Nanobody substitutions against an ASCH domain-containing protein

The binder covers a surface of an ASCH domain-containing protein made of strands, neighbouring loops and part of a helix, where aromatic and aliphatic side chains lie among charged ones. Nothing here is measured in a laboratory: every structure and outcome is a computed prediction.

Target sequence, possibly one domain of the protein: MKTLKFKPYFFEPLRSRKKMSTIRKSDKGLKKGDLVECWFEGTGFCLLRVVRRVEQVKFKDLKHNHAWFEGYRHVDLLKHELKSIYPDICGDTVLFQIIFERPTLPLQPFKIK

Starting nanobody (VHH): QVKLEESGGGSVQAGGSLRLSCAASGHTYSNYAMGWFRQVPGKEREGVARIIWSSGKTWYADSVRDRFTISQDNAKNTVYLQMNSLKLEDTAIYYCTLKSRSPSDVDVLRAVWGQGTQVTVSS

A model of the two together, with the target as the first chain:
């Protein structure tokens, strides 16, 4: 099982699918079809997601569609947040956008018997 | 409210074996998975092994693969961790976990943790 860590404030955007991706400095060993547990630091909760695709992109080449998957209306907002997270980021910095979908899961019992 | 009761920890010489047990009792929304994490003081908890309850499908950390075996007894709501060929670096507090699904949002999991049991491997 592969995992990703998130700050707690990302729980509601990810749960509601306003945020459908995460942008990292590595691909985290993730590939299309991987089931990922998205852990929210200090909460004891996680979200199950399936990797739809992993796209490599330079910081300078981020466009509005990348921002849309991240839950931003404009790419400038995404770039501002990324500079806050990665203070050494520059135009040639290589990034990886990991795009999620909800898993298809069978129904399971609500109780331990 | 789910309660987890761990047992089987202790001290053993390198190359030895231990078997951890964790019994779940009480009420939960849905049992998705049970498993084991371990923690060395001053470091983050790391996953050791996990079993998906409905299918029995297992996962192991690379550092314990082929030495540790996780198994389930559905009738007793119990998970076991058989630890063979123990190494000094296996010394840690081992925590049993149970992950349950929310009935209102099936892709949300909540983790329940045991109190932890010490495993100490000596030369």
């Amino acid at each position: 099982m592969k995992t990703l860590k998130f700050k707690p404030y990302f729980f509601e955007p990810l749960r509601s699918r306003k945020k459908m991706s995460t942008i990292r400095k590595s691909d985290k060993g993730l590939k299309k079809g991987d089931l990922v547990e998205c852990w929210f630091e200090g909460t004891g909760f996680c979200l199950l997601r399936v990797v739809r695709r992993v796209e490599q992109v330079k910081f300078k080449d981020l466009k509005h569609n990348h921002a849309w998957f991240e839950g931003y209306r404009h790419v400038d907002l995404l770039k501002h947040e990324l500079k806050s997270i990665y203070p050494d980021i520059c135009g040639d910095t290589v990034l990886f956008q990991i795009i999620f979908e909800r898993p298809t899961l069978p129904l399971q019992p609500f109780k331990i018997k | 409210q789910v309660k987890l009761e761990e047992s089987g920890g202790g001290s053993v010489q390198a190359g030895g074996s231990l078997r951890l047990s964790c019994a779940a009792s009480g009420h939960t929304y849905s049992n998705y998975a049970m498993g084991w994490f371990r923690q060395v003081p001053g470091k983050e908890r790391e996953g050791v092994a996990r079993i998906i309850w409905s299918s029995g499908k297992t996962w192991y950390a690379d550092s314990v693969r082929d030495r540790f075996t996780i198994s389930q007894d559905n009738a007793k709501n119990t998970v076991y961790l058989q630890m063979n060929s123990l190494k000094l670096e296996d010394t840690a507090i081992y925590y049993c976990t149970l992950k349950s699904r929310s009935p209102s949002d099936v892709d949300v999991l909540r983790a329940v943790w045991g109190q932890g049991t010490q495993v100490t491997v000596s030369s």

Numbering is sequential along each chain and follows no antibody scheme. Substitutions are always in the binder. Each candidate is made from the running best, initially the starting nanobody, and compared with it.

Problem: Gly26 in CDR1 only grazes target Ile112. What does p.Gly26Met do?

Solution: The candidate ranks worse, and no reliable binding arrangement is predicted. Glycine allows backbone shapes that methionine resists, so the loop may depend on that freedom.

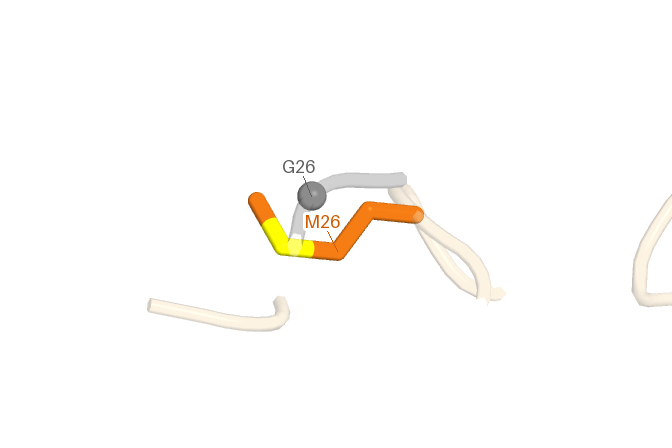
The p.Gly26Met site, with no target residue near enough to draw; close-ups show old side chains in gray, new ones in orange and target residues in blue. The close-ups each come from a single predicted structure, whose polar contacts are dashed; the discussion ignores those that don't recur across predictions.

Problem: Ser30 in CDR1 brushes target Gln108, Pro109 and Phe110. How does p.Ser30Arg fare?

Solution: Predicted binding is essentially unchanged, so the running best stays. Arg30 finds no lasting partner, although binder Lys99 gains packing on target Glu37 and binder Arg101 on target Phe110. The long side chain probably stays in solvent.

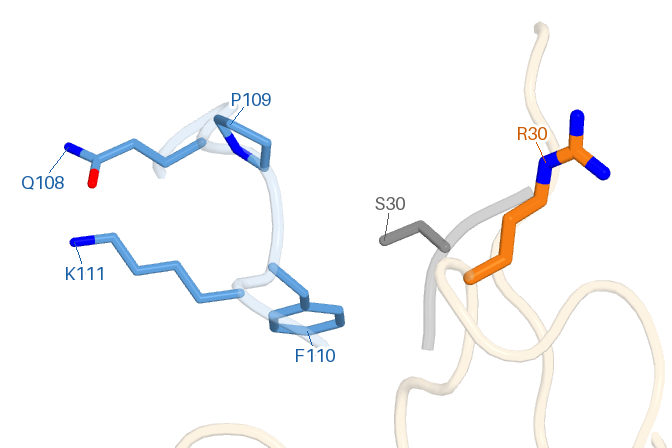
Substitution p.Ser30Arg with target Gln108, Pro109, Phe110 and Lys111.

Problem: Ser30 skims the same loop, while Val108 in CDR3 packs against target Phe11 and Arg15. What follows from p.Ser30Ala/p.Val108Lys?

Solution: The pair is predicted to diminish binding, and the model cannot place the binder with confidence. Lysine could be unwelcome beside an aromatic ring and another positive charge, but neither substitution is tested alone.

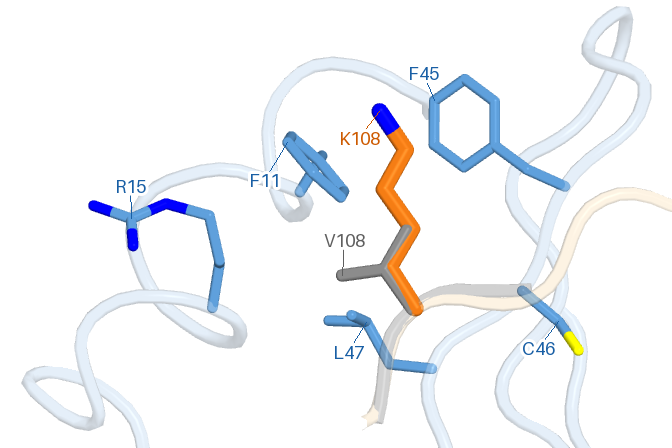
Substitution p.Val108Lys with target Phe11, Arg15, Phe45 and Leu47.

Problem: Ser30 remains peripheral. Asp107 in CDR3 pairs its backbone with target Leu48 and forms salt bridges with target Arg49 and Arg102. What is the effect of p.Ser30Arg/p.Asp107Thr?

Solution: The modelled interaction gets stronger, and this becomes the running best. Thr107 keeps the backbone hydrogen bond, hydrogen bonds to target Arg49 and packs on target Pro103. Arg30 makes only glancing contact, and binder Asp105 stops packing on target Arg15. Since Arg30 alone is neutral, threonine is the likely contributor: its branched side chain favors an extended strand, which may outweigh the lost salt bridges.

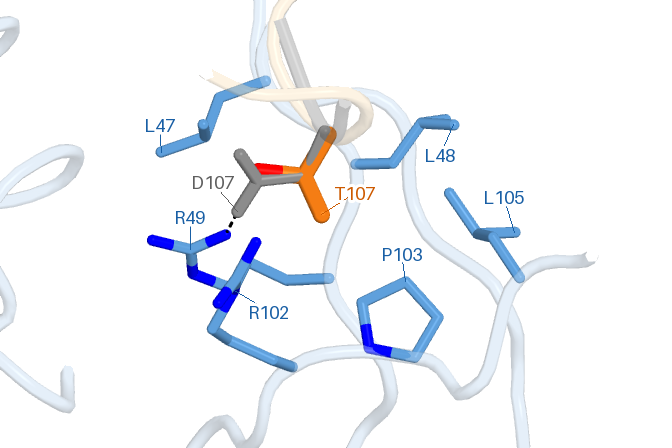
Substitution p.Asp107Thr with target Leu48, Arg49, Arg102 and Pro103.

Problem: Trp53 in CDR2 rests against target Phe110. What happens with p.Trp53Glu?

Solution: Predicted binding is reduced, with no dependable placement of the nanobody. A carboxylate is probably a poor replacement for a broad ring against phenylalanine.

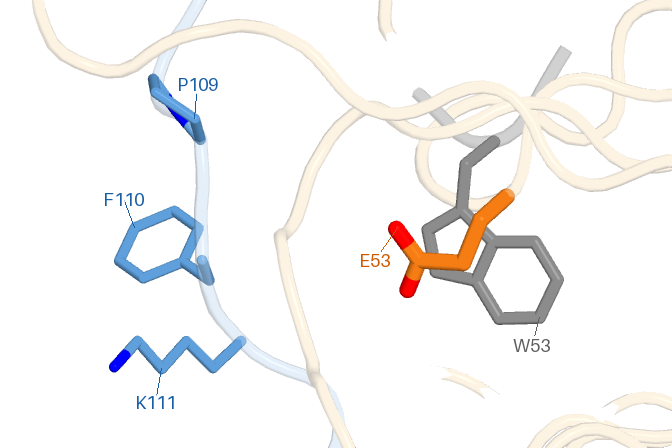
Substitution p.Trp53Glu with target Pro109, Phe110 and Lys111.

Problem: At the same contact with target Phe110, what does p.Trp53Ile do?

Solution: This candidate ranks worse. Ile53 holds no consistent contact, while framework Glu44 forms a salt bridge with target Lys5. With both replacements losing, hydrophobicity alone seems insufficient, and tryptophan's size or flat shape probably matters.

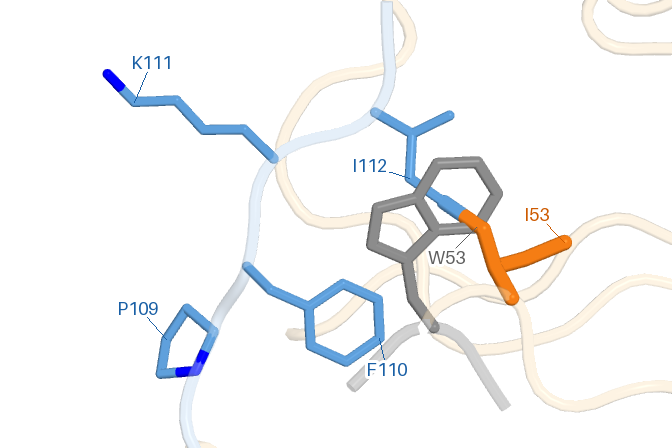
Substitution p.Trp53Ile with target Pro109, Phe110 and Ile112.

Problem: Tyr29 in CDR1 packs on target Phe110. Leu109 in CDR3 pairs its backbone with target Cys46 and packs on that residue and Leu48. How does p.Tyr29Trp/p.Leu109Tyr compare?

Solution: It ranks about level and is not kept. The binder shifts, bringing Trp29 against target Phe45, while Tyr109 retains the backbone bond and packs on target Leu48 and Leu107. Binder Phe37 gains target Ile112, Lys99 trades target Trp39 for Phe110, and Tyr32 leaves target Leu48. Gains and losses may cancel.

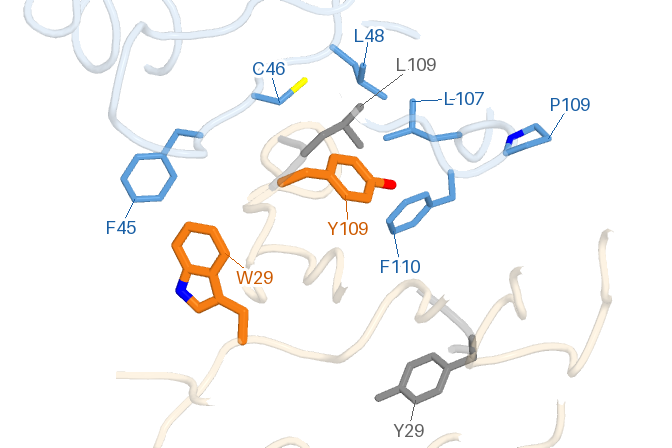
Substitutions p.Tyr29Trp/p.Leu109Tyr with target Phe45, Cys46, Leu48, Leu107 and Phe110.

Problem: Ile52 in CDR2 has no persistent contact with the target. What comes of p.Ile52Trp?

Solution: It is predicted to stabilize the complex and is carried forward. Trp52 has no regular partner either, but nearby binder Arg50 gains a salt bridge with target Glu37. The benefit may be indirect, with the large ring positioning its neighbours.

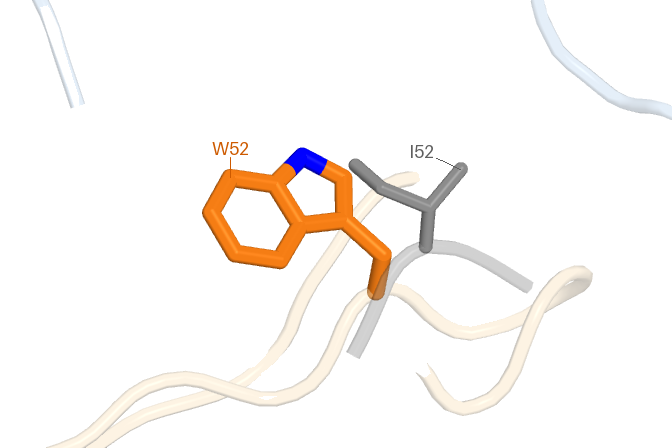
The p.Ile52Trp site, with no target residue near enough to draw.

Problem: In CDR3, Asp105 forms a salt bridge with target Arg102, and Val106 lightly touches target Leu48 and Leu107. What does p.Asp105Asn/p.Val106Asn change?

Solution: Predicted binding holds roughly steady, and the running best stands. Asn105 only brushes target Arg15 and Arg102, and Asn106 target Leu48 and Leu105. The salt bridge appears dispensable here, perhaps because water competes for exposed charges.

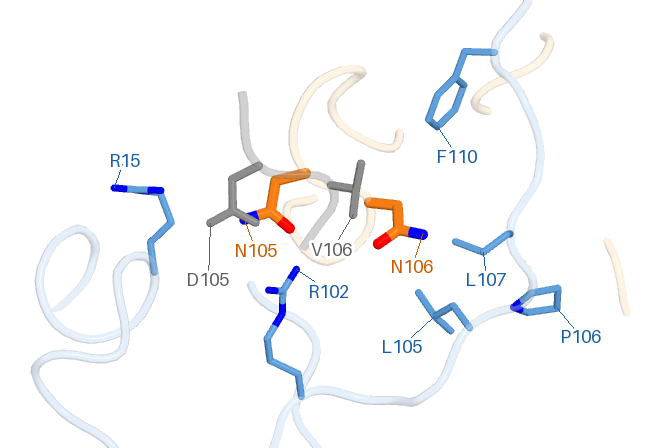
Substitutions p.Asp105Asn/p.Val106Asn with target Arg15, Arg102, Leu105 and Leu107.

Problem: Tyr32 in CDR1 lies against target Leu48. What is the result of p.Tyr32Ser?

Solution: The modelled interaction gets much weaker, and no trustworthy complex emerges. Serine keeps a hydroxyl but lacks the ring and its reach, suggesting that tyrosine fills an important space over the target strand.

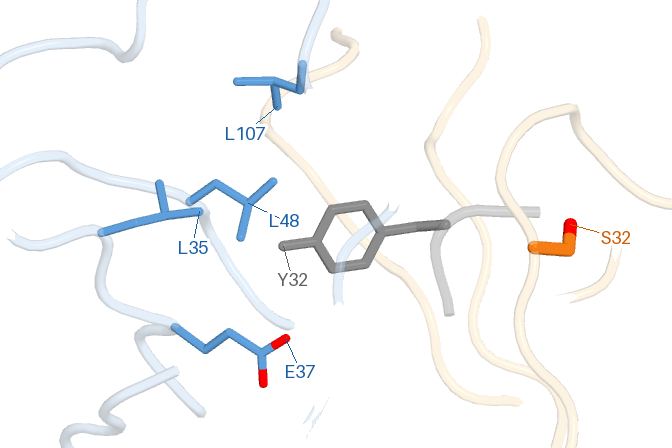
Substitution p.Tyr32Ser with target Leu35, Glu37, Leu48 and Leu107.

Problem: Arg30 in CDR1 now has no stable partner, and Asp105 in CDR3 pairs with target Arg102. How does p.Arg30Tyr/p.Asp105Thr fare?

Solution: It ranks far worse. Tyr30 packs on target Pro109, Phe110 and Lys111, and binder Trp59 reaches target Met1, but Thr105 makes no lasting contact and binder Val108 leaves target Phe11 and Arg15. The new packing may come at CDR3's expense. Losing the charge is an unlikely explanation by itself, since the Asn105 candidate tolerates that.

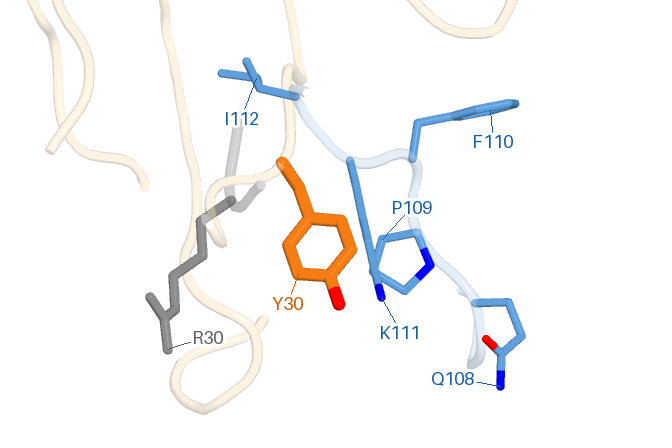
Substitution p.Arg30Tyr with target Pro109, Phe110 and Lys111.

Problem: In CDR1, Tyr29 just reaches target Phe110 and Tyr32 packs on target Leu48. What does p.Tyr29Gln/p.Tyr32Phe do?

Solution: Predicted binding is sharply reduced, and the binder's position becomes uncertain. Position 29 loses its ring and position 32 its hydroxyl; either could matter.

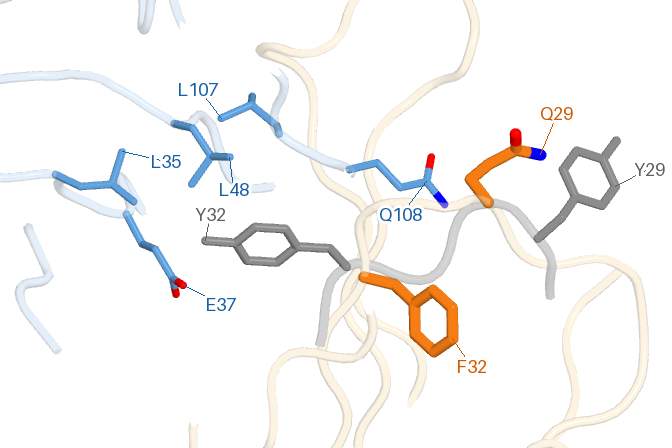
Substitutions p.Tyr29Gln/p.Tyr32Phe, laid onto the earlier design's pose, with target Leu35, Glu37, Leu48 and Leu107.

Problem: In CDR3, Leu109 packs on target Cys46 and Leu48, and Ala111 on target Gly44. Their backbones hydrogen bond to Cys46 and Gly44, respectively. What follows from p.Leu109Thr/p.Ala111Tyr?

Solution: The pair is predicted to destabilize the complex severely, leaving no credible arrangement. Threonine offers less nonpolar surface, and tyrosine may crowd the closely paired backbones, though their effects cannot be separated.

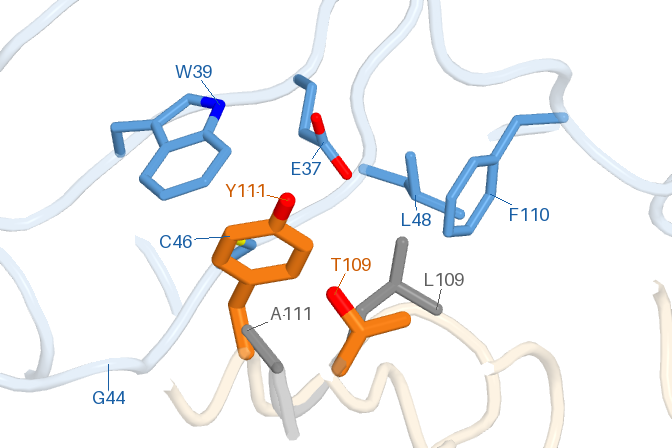
Substitutions p.Leu109Thr/p.Ala111Tyr with target Trp39, Gly44, Cys46 and Leu48.

Problem: Lys99 in CDR3 packs against target Trp39. What is the effect of p.Lys99Val?

Solution: Predicted binding is improved, making this the running best. Val99 still packs on Trp39, now joined by binder Ala111, and binder Tyr32 packs on target Glu37. Binder Thr107 loses its hydrogen bond to target Arg49, and Val108 its packing on target Phe11 and Arg15. A compact, uncharged side chain probably lets the surfaces settle together around the tryptophan.

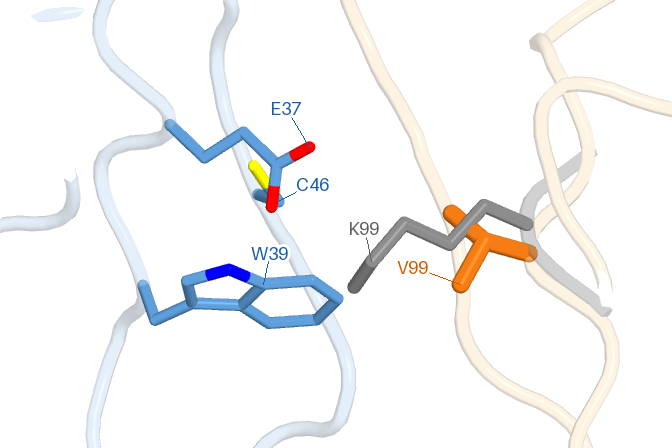
Substitution p.Lys99Val with target Glu37, Trp39 and Cys46.

Problem: Tyr32 now hydrogen bonds to target Glu37 and packs on it and Leu48. Arg50 in CDR2 forms a salt bridge with the same glutamate. How does p.Tyr32Phe/p.Arg50Gly compare?

Solution: The candidate ranks far worse and cannot be placed reliably. Both substitutions remove a polar partner of Glu37, plausibly leaving its charge unsatisfied, but their individual shares are unknown.

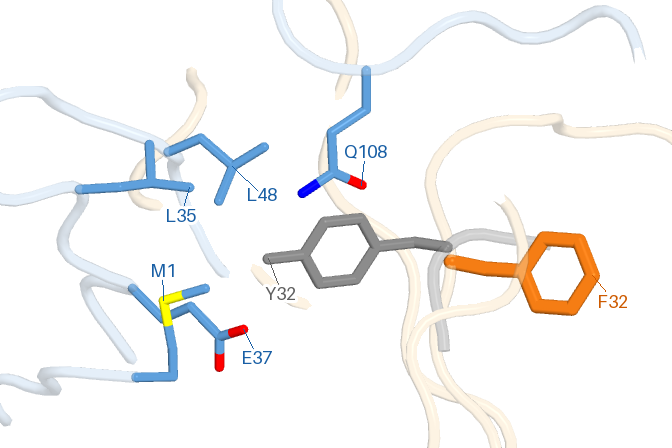
Substitution p.Tyr32Phe, laid onto the earlier design's pose, with target Met1, Leu35, Glu37 and Leu48.

Problem: Tyr32 contacts target Glu37 and Leu48, while Arg101 in CDR3 leans on target Phe110. What happens with p.Tyr32Lys/p.Arg101Asp?

Solution: The modelled interaction weakens greatly, with no convincing bound position. Lysine could in principle pair with Glu37 but lacks tyrosine's flat face, and aspartate may suit the nonpolar loop poorly.

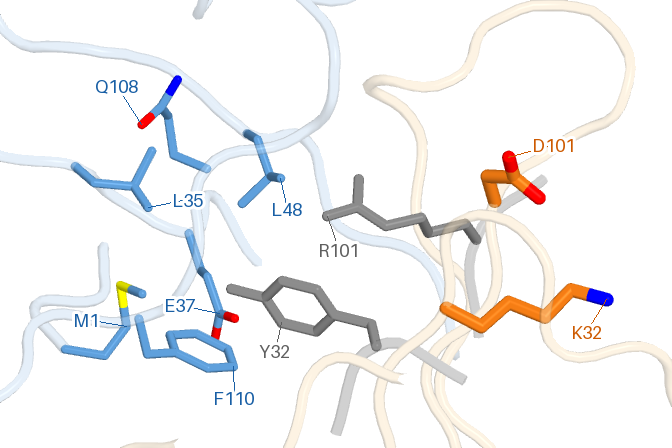
Substitutions p.Tyr32Lys/p.Arg101Asp with target Glu37, Leu48 and Phe110.

Problem: Tyr32 has those same partners. Thr107 in CDR3 pairs its backbone with target Leu48, hydrogen bonds to target Arg102 and packs on target Pro103. What does p.Tyr32Asn/p.Thr107Ser do?

Solution: It is predicted to diminish binding heavily, and the docking is unresolved. Asparagine lacks the ring, and serine lacks threonine's methyl group. Given the Ser32 result, losing tyrosine could suffice, so little can be concluded about Ser107.

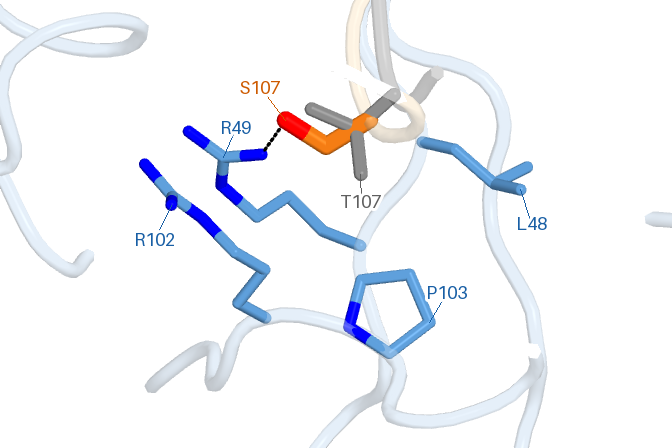
Substitution p.Thr107Ser with target Leu48, Arg49, Arg102 and Pro103.

Problem: Trp52 in CDR2 now packs on target Met1, and Val106 in CDR3 grazes target Leu48. How does p.Trp52Asn/p.Val106Ile fare?

Solution: Predicted binding is greatly reduced, and the model settles on no firm arrangement. Removing the previously helpful tryptophan seems a likelier cause than adding one carbon at position 106, although this candidate cannot distinguish them.

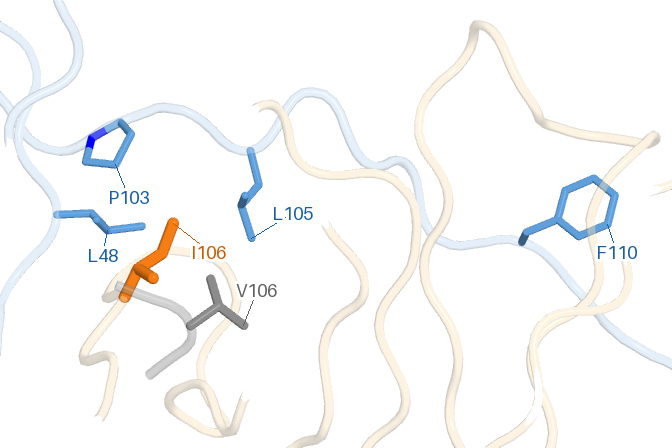
Substitution p.Val106Ile with target Leu48, Pro103, Leu105 and Phe110.

Problem: Asn31 in CDR1 has no consistent target contact, and Arg101 in CDR3 packs on target Phe110. What comes of p.Asn31Ile/p.Arg101Tyr?

Solution: The pair is predicted to boost binding and becomes the running best. Tyr101 packs on target Pro109, while Ile31 has no steady partner. Binder Trp52 gains a hydrogen bond to target Glu37, and binder Ser54 loses one to the backbone of target Pro109. Aromatic rings often stack well on proline, but neither substitution can be credited alone.

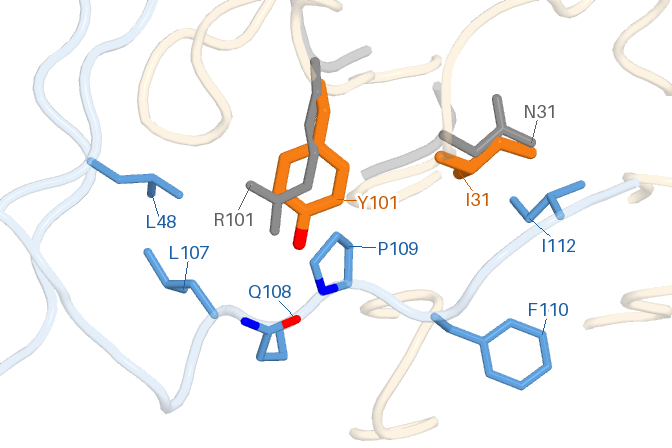
Substitutions p.Asn31Ile/p.Arg101Tyr with target Leu107, Gln108, Pro109 and Phe110.

This candidate is the overall best. It carries p.Ser30Arg/p.Asn31Ile/p.Ile52Trp/p.Lys99Val/p.Arg101Tyr/p.Asp107Thr, ranks far better than the starting nanobody and has a confidently predicted interface.

Final sequence: QVKLEESGGGSVQAGGSLRLSCAASGHTYRIYAMGWFRQVPGKEREGVARIWWSSGKTWYADSVRDRFTISQDNAKNTVYLQMNSLKLEDTAIYYCTLVSYSPSDVTVLRAVWGQGTQVTVSS

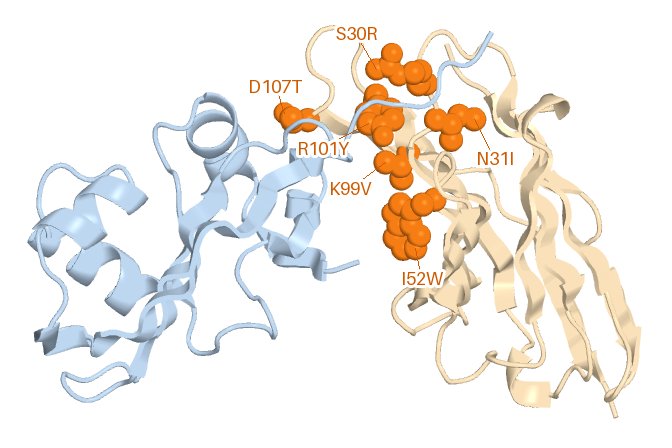
The whole final complex, with the target pale blue, the binder pale orange and side chains that differ from the start as orange spheres.

The predictions favor a CDR3 that runs along the target strand, with the backbones of binder Thr107, Leu109 and Ala111 bonded to target Leu48, Cys46 and Gly44. Threonine appears to suit position 107 better than aspartate. Binder Val108 and Leu109 supply nonpolar packing on target Phe45, Cys46, Leu47 and Leu48, with Arg110 also resting on Phe45. Compact Val99 and Ala111 cover target Trp39.

Around target Glu37, the favored partners are binder Tyr32, Arg50 and Trp52, whose polar groups meet the carboxylate while the rings pack on target Leu48 and Met1. Near target Pro109 and Phe110, the predictions favor keeping tryptophan at binder position 53 and, less certainly, tyrosine at 101.

They argue against replacing Tyr32, since every candidate that does so ranks far worse, and against methionine at 26 or glutamate or isoleucine at 53. Lysine at 108 and tyrosine at 111 are suspect, though tested only in pairs. Salt bridges to target Arg49 and Arg102 appear optional, and extra contacts at the rim do not by themselves improve predicted binding.